# Tuning a nanobody against a Gcp-like protein

The starting design is a 119-residue nanobody that sits with all three CDRs and some framework against its target, a Gcp-like domain-containing protein from candidate division Zixibacteria. All structures and outcomes here are computed predictions, untested by experiment.

Target sequence: MKVLGLDSSSSVLALGIIEDNQVRADVKVKLEGNLSEVLVDVFNQALKDLNLKVVDLQALAYSVGPGSFTGLRVGLSFVKGLSFSTGIPIVAVPTLDALASQVNLANTLVVPIIDAKKKLVYSALYTNQNGSIQKISEYMLLPLNKMVEKIPADALFILLEDENFRLTWNKLTDEKNILAKVIPLSPSGVAVAKLGLEKFRKQQVADLSNLEPLYISPVAFKTKKDA

Starting nanobody: QVQLQESGGGLVQAGGSLRLSCAASGSLDDLVEMGWYRQAPGKLRELVAAILYDGGTYYADSVKGRFTISRDNAKNTVYLQMNSLKAEDTAVYYCNATDLIDDEFVDYWGQGTQVTVSS

Predicted structure:
Amino acid sequence: MKVLGLDSSSSVLALGIIEDNQVRADVKVKLEGNLSEVLVDVFNQALKDLNLKVVDLQALAYSVGPGSFTGLRVGLSFVKGLSFSTGIPIVAVPTLDALASQVNLANTLVVPIIDAKKKLVYSALYTNQNGSIQKISEYMLLPLNKMVEKIPADALFILLEDENFRLTWNKLTDEKNILAKVIPLSPSGVAVAKLGLEKFRKQQVADLSNLEPLYISPVAFKTKKDA
Amino acid sequence: QVQLQESGGGLVQAGGSLRLSCAASGSLDDLVEMGWYRQAPGKLRELVAAILYDGGTYYADSVKGRFTISRDNAKNTVYLQMNSLKAEDTAVYYCNATDLIDDEFVDYWGQGTQVTVSS
């Protein structure tokens, strides 16, 4: 079973192709504002290198965000176009889930962090056991300093690779005297493909007409029913 | 603080269109998100559409393809274009803005505008 994983949610384009448990391709490209051209070239070259055609794939796993809105729209349009023309299903994979799944540390609270700009971050809490992630919180959009202050010191923070954000993170944690274990990571098309394969085997495929980038509300207000 | 004023509600026949407007008393540039919520009698308030500071948009499944949210920063105004209206769209529509003040989210709400869709 061959699955392609794609992440276009950041300044790094990541594409992976797996065949069951085997990694067949693992490509990462730092973007310079040319995602549309680079995406098509990377996709075509990866298939050519493996002597594969698009129709040889059973699923297209796409990292649906959160992240760069422009990047998500471009990447989503690309996979929708492939799915429409070939009938190959799309599997939606939350970007935070894919980041967390890259860590194989038992009994560790794993906290992926994506810069949301304006001093905000996207995050969620995970346990990762034997390569199986388990989300134990809702997806969140919250102030960076609030995120740092609320998490236990023994948690492992995963920062989506961005040098400017990492410097901001280090400054904040130093100023607040917060001891945090931090690993910067890139997006992984392989991680997206692996989670996508799991969802595909459970028949959890996306409805093309309703598939949009993942929305995370900054505040979830529930008001009482009005009279 | 930000004050929000909705307009554009009213009575419309099924299949018709309305455009809601939400004028803000201050600049939209510092807001995290603006959105439209609705509340039908006996129901909880639900999110209809949102537009984030970076231009990202969200739509509830029940309105996707029929409603469009947009923003005009020069006029400090957010719009909800509602097309192909159905009876189930009948509700009071509220404009919402979310700001970040002193590392806390602060929500502002308009007073609401009634939309009634007749068969």

Numbering is sequential along each chain, with no antibody scheme. The binder's Glu33, Leu47, Ala50, Leu52 and Tyr58 gather around target Tyr215. In CDR3, Phe105 lies on a hydrophobic patch, while Glu104 forms a salt bridge with target Lys146. Each design is made from the best so far, called the parent.

## CDR2 beside target Phe69

The first mutation is p.Gly56Asp, at a glycine that only grazes target Phe69. Given this change, the model expects diminished binding. Asp56 rests against that ring, probably a poor setting for a carboxylate that prefers water. Target Lys118 also trades its hydrogen bond with binder Asp29 for a salt bridge with binder Asp30.

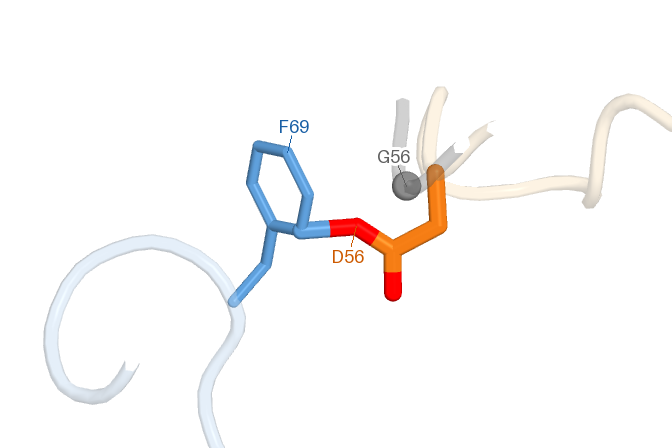
The p.Gly56Asp site beside target Phe69, with the old residue gray, the new one orange and the target blue. These views use one predicted model apiece and draw its polar contacts as dashes; the text goes by what most predictions agree on, which may be fewer bonds.

Next, p.Gly56Trp + p.Tyr58Leu changes the same glycine and a tyrosine lying against target Tyr215. Computationally, this binder performs comparably to the parent and is not kept. Trp56 reaches target Phe69, Leu72, Pro213 and Tyr215, Leu58 retains the tyrosine's partner, and the pose shifts. The extra contacts bring no net gain, though the two mutations could be offsetting each other.

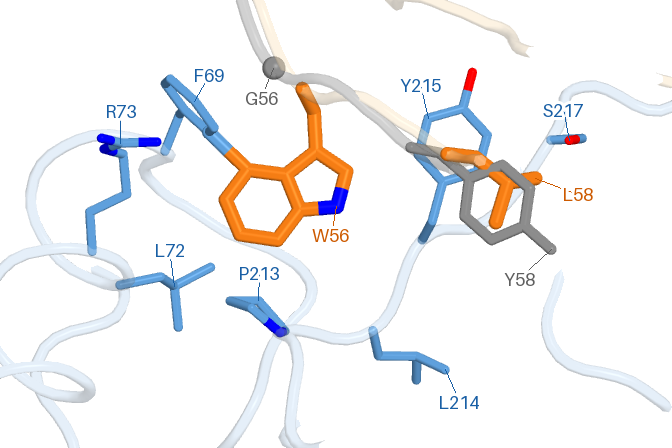
The p.Gly56Trp + p.Tyr58Leu pair, with target residues including Phe69, Leu72, Pro213 and Tyr215.

## CDR1 and CDR3

In p.Glu33Trp + p.Phe105Val, the original glutamate hydrogen-bonds to target Tyr215 and touches Pro218, and the phenylalanine covers target Leu120, Leu141, Leu142, Pro143 and Pro218. This variant is predicted to be a far weaker binder than the parent. No reliable pose emerges. Crowding a polar site and underfilling a hydrophobic one are both plausible causes, and this design cannot separate them.

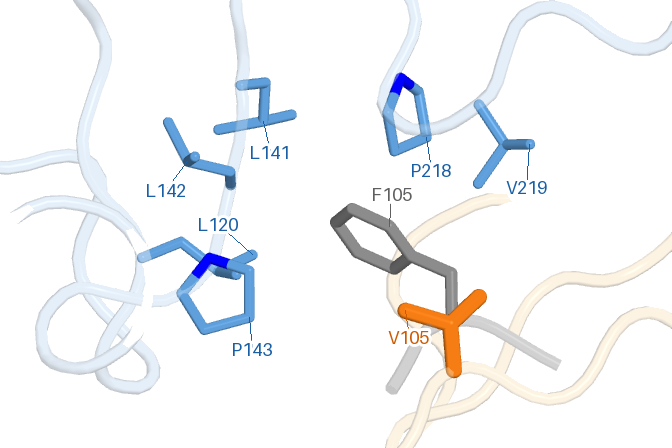
The p.Phe105Val mutation overlaid on the parent's pose, near target Leu120, Leu141, Pro143 and Pro218.

With p.Asp103Ile, the binder gives up an aspartate that touches target Pro143 and hydrogen-bonds to Asn145. What this produces in the model is weaker binding. Ile103 touches only target Asn145, the pose moves, and target Lys118 again switches to binder Asp30. An aliphatic side chain cannot replace the hydrogen bond, which may explain the loss.

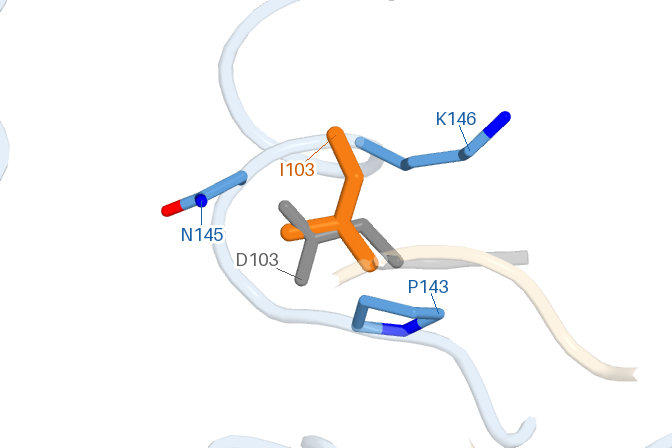
The p.Asp103Ile site with target Pro143, Asn145 and Lys146.

The pair p.Asp29Asn + p.Asp107Gln neutralizes two acids: Asp29 has a backbone hydrogen bond with target Lys118, and Asp107 brushes target Val219. This variant is predicted to bind far more avidly than the parent, and replaces it. Neither new amide holds a steady contact here. Binder Asp30 gains the salt bridge to target Lys118, but that also appears in two losing designs, so contacts do not explain the gain. Shedding negative charge may contribute.

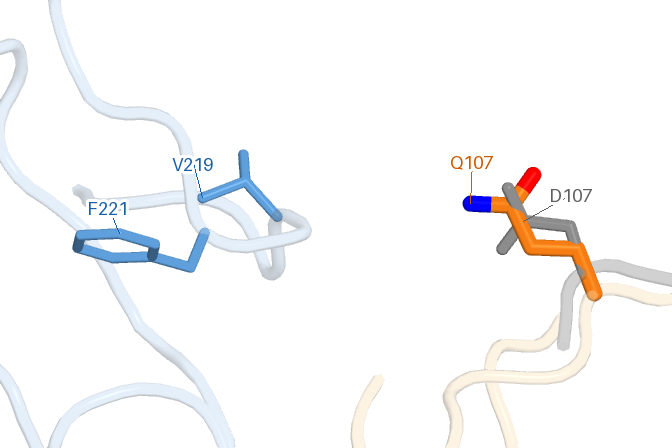
The p.Asp107Gln site with target Val219 and Phe221.

On that background, p.Val32Met replaces a valine seated on target Leu120 and Pro218. The model expects essentially unaltered binding, and valine stays. Met32 lies against target Lys118 instead. Elsewhere, binder Glu33 gains a hydrogen bond to target Ser217 and binder Phe105 loses target Leu141, among other changes that perhaps balance out.

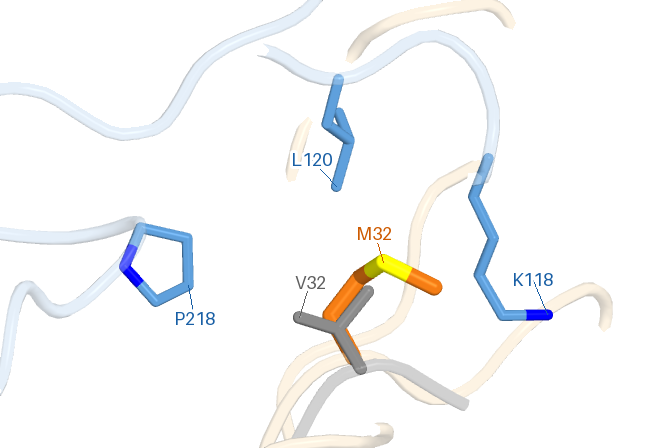
The p.Val32Met site with target Lys118, Leu120 and Pro218.

## Along the target's Tyr215 loop

Now p.Tyr58Leu comes alone, changing the ring that leans on target Tyr215. Its computed binding compares favorably with the parent's, so it is carried forward. Leu58 touches the same residue, suggesting that a smaller aliphatic group fits there more comfortably. Trp56 may have masked this benefit earlier, although the background was different.

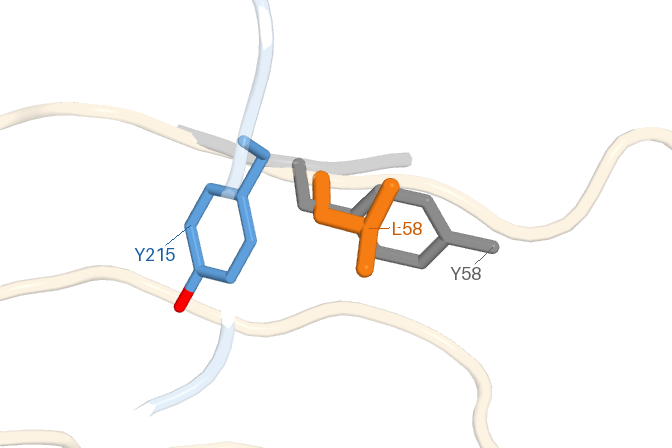
The p.Tyr58Leu site against target Tyr215.

The combination p.Glu33Asp + p.Leu58Val shortens two partners of target Tyr215, one hydrogen-bonded to it and one packed against it. This variant is a much weaker binder than the parent in the prediction. Val58 keeps its contact, but Asp33 bonds to target Ser217 instead, and binder Asp103 loses its bond to target Asn145. Insufficient reach is a reasonable guess, with neither mutation tested alone.

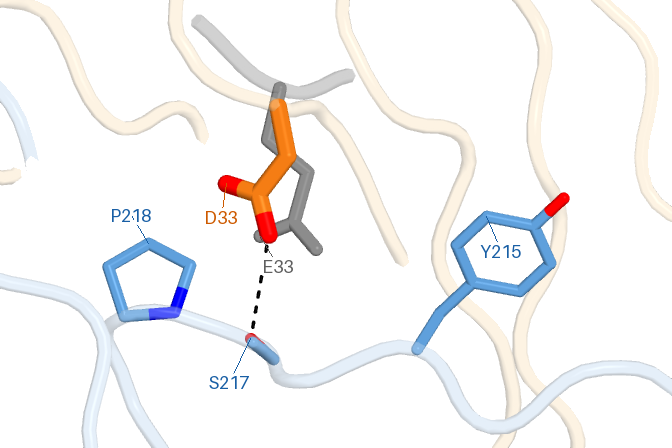
The p.Glu33Asp site with target Tyr215, Ser217 and Pro218.

The reversion p.Gln107Asp changes a glutamine that, in the current parent, rests on target Val219. The modelled result is weaker binding. Asp107 only skims target Val219 and Lys222, forming no salt bridge. A longer, neutral side chain apparently suits this spot, and probably accounts for some of the earlier double mutation's gain.

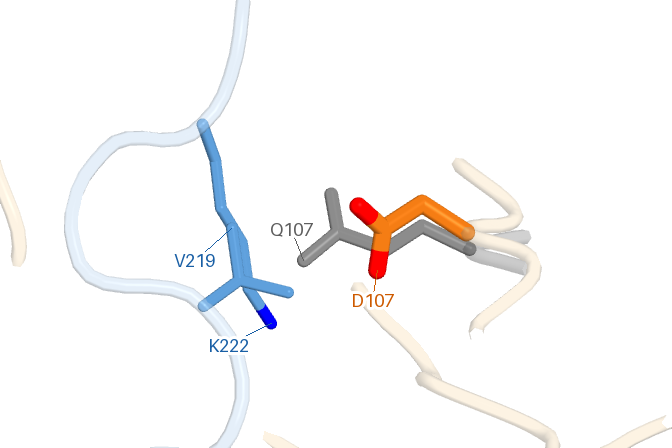
The p.Gln107Asp site with target Val219 and Lys222.

In CDR2, p.Leu52Ser replaces another leucine touching target Tyr215. This variant is expected to bind less avidly than the parent. Ser52 keeps the contact and adds a backbone hydrogen bond to that tyrosine, while binder Tyr53 loses touch with target Leu120. The new bond seemingly cannot repay the lost hydrophobic bulk.

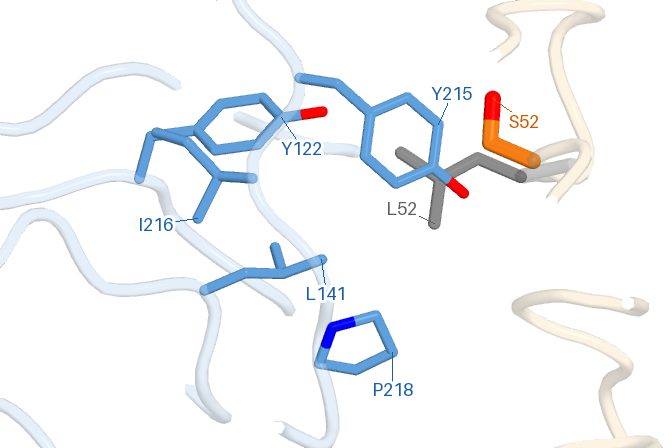
The p.Leu52Ser site with target Tyr122, Leu141, Tyr215, Ile216 and Pro218.

## The patch around target Leu120 and Pro218

The mutation p.Phe105Tyr adds a hydroxyl to the ring covering the target's leucines and prolines. Computationally, it binds comparably to the parent, which is retained. Tyr105 preserves most of the packing, reaches target Val219 and hydrogen-bonds to the backbone of target Leu141. The shared aromatic ring probably does most of the work.

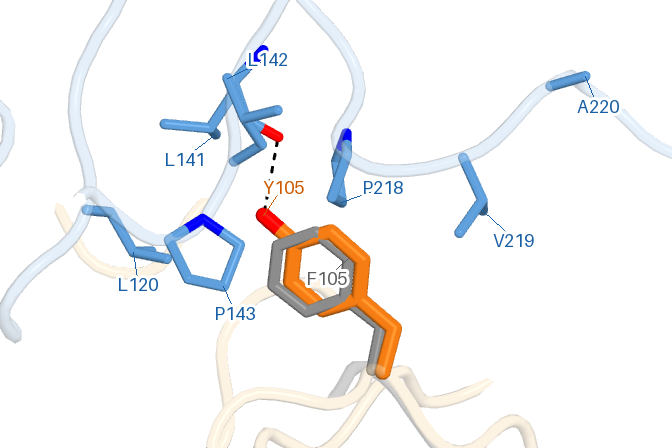
The p.Phe105Tyr site with target Leu120, Leu141, Leu142, Pro143, Pro218 and Val219.

Then p.Phe105Asp exchanges that same ring, on the same patch, for a short acid. This variant is predicted to be a far weaker binder than the parent, and it cannot be placed with confidence. Aspartate likely leaves the patch uncovered while bringing charge to a nonpolar surface. Both designs lacking an aromatic residue here lose a dependable pose.

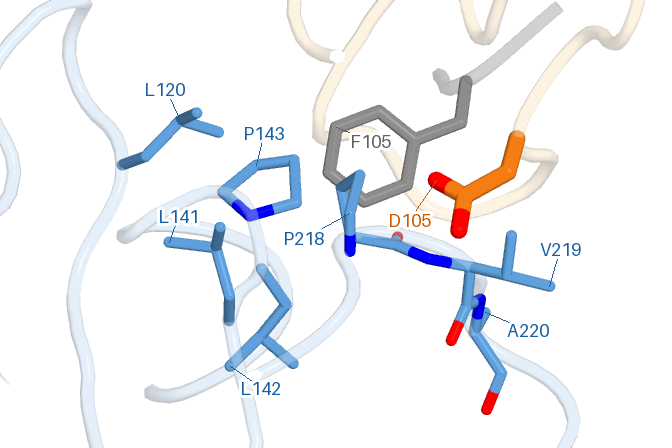
The p.Phe105Asp mutation overlaid on the parent's pose, near target Leu120, Leu141, Pro143 and Pro218.

Back in CDR1, p.Val32Ile adds one carbon to the valine contacting target Leu120 and Pro218. This produces tighter predicted binding, and the design becomes the parent. Ile32 keeps both contacts, although binder Tyr53 leaves target Leu120. Isoleucine may fill the space better while preserving valine's beta-branched shape, which the flexible methionine lacks.

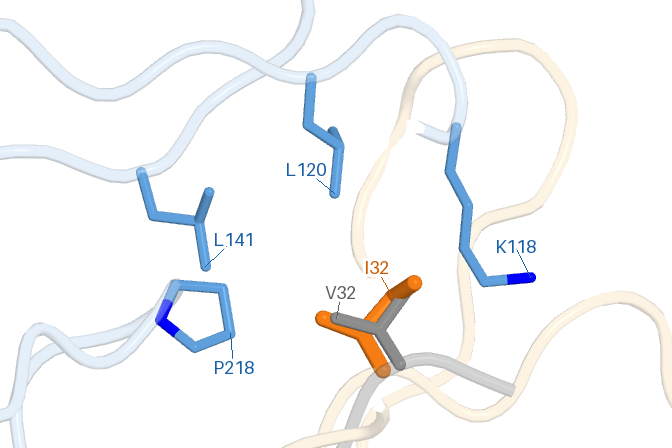
The p.Val32Ile site with target Lys118, Leu120, Leu141 and Pro218.

## Near target Phe221 and Lys118

With p.Leu58Phe, a ring returns where leucine now touches target Tyr215 and Phe221. Given this mutation, the model expects diminished binding. Phe58 retains only the tyrosine contact, binder Ala50 also loses target Phe221, and binder Glu33 loses its bond to target Ser217. Both aromatics tried here trail leucine, suggesting that a ring fits awkwardly with or without a hydroxyl.

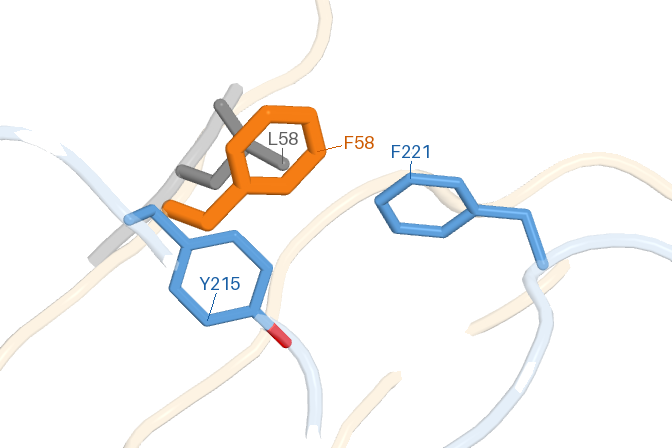
The p.Leu58Phe site with target Tyr215 and Phe221.

The mutation p.Asp30Ala removes the carboxylate paired with target Lys118. This variant is expected to bind about as well as the parent, and is not adopted. Ala30 makes no lasting contact, so the salt bridge seems to contribute little, perhaps because water competes for both charges.

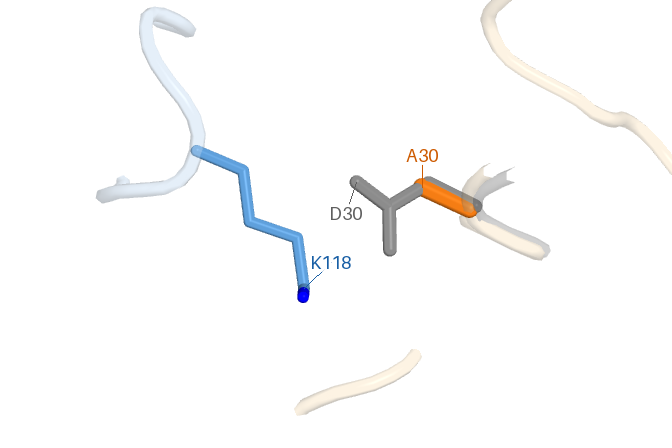
The p.Asp30Ala site with target Lys118.

## The whole interface

The best design carries p.Asp29Asn + p.Val32Ile + p.Tyr58Leu + p.Asp107Gln. It has a confidently modelled interface and is predicted to bind far better than the starting nanobody.

Final sequence: QVQLQESGGGLVQAGGSLRLSCAASGSLNDLIEMGWYRQAPGKLRELVAAILYDGGTLYADSVKGRFTISRDNAKNTVYLQMNSLKAEDTAVYYCNATDLIDDEFVQYWGQGTQVTVSS

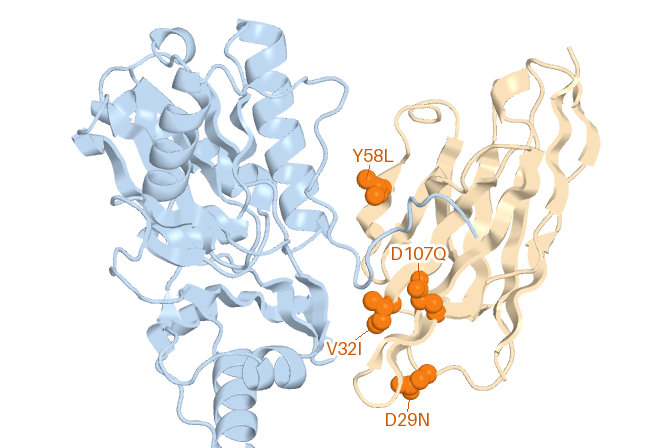
The final complex, with the target pale blue, the binder pale orange and side chains that differ from the start as orange spheres.

The predictions favor a binder that covers the target's Leu120 and Pro218 patch with phenylalanine or tyrosine at 105 and isoleucine at 32. Around target Tyr215, they favor leucines at binder positions 52 and 58. Glutamate at 33 is worth keeping for its hydrogen bonds, although it was only changed alongside other residues. In CDR3, the preferences are a hydrogen-bonding aspartate at 103, facing target Asn145, and neutral glutamine at 107, beside target Val219.

The same predictions argue against aspartate at binder positions 56, 105 and 107, serine at 52, isoleucine at 103 and an aromatic ring at 58. Well-fitted hydrophobic side chains appear to matter more here than additional polar contacts, with the salt bridge to target Lys118 looking optional.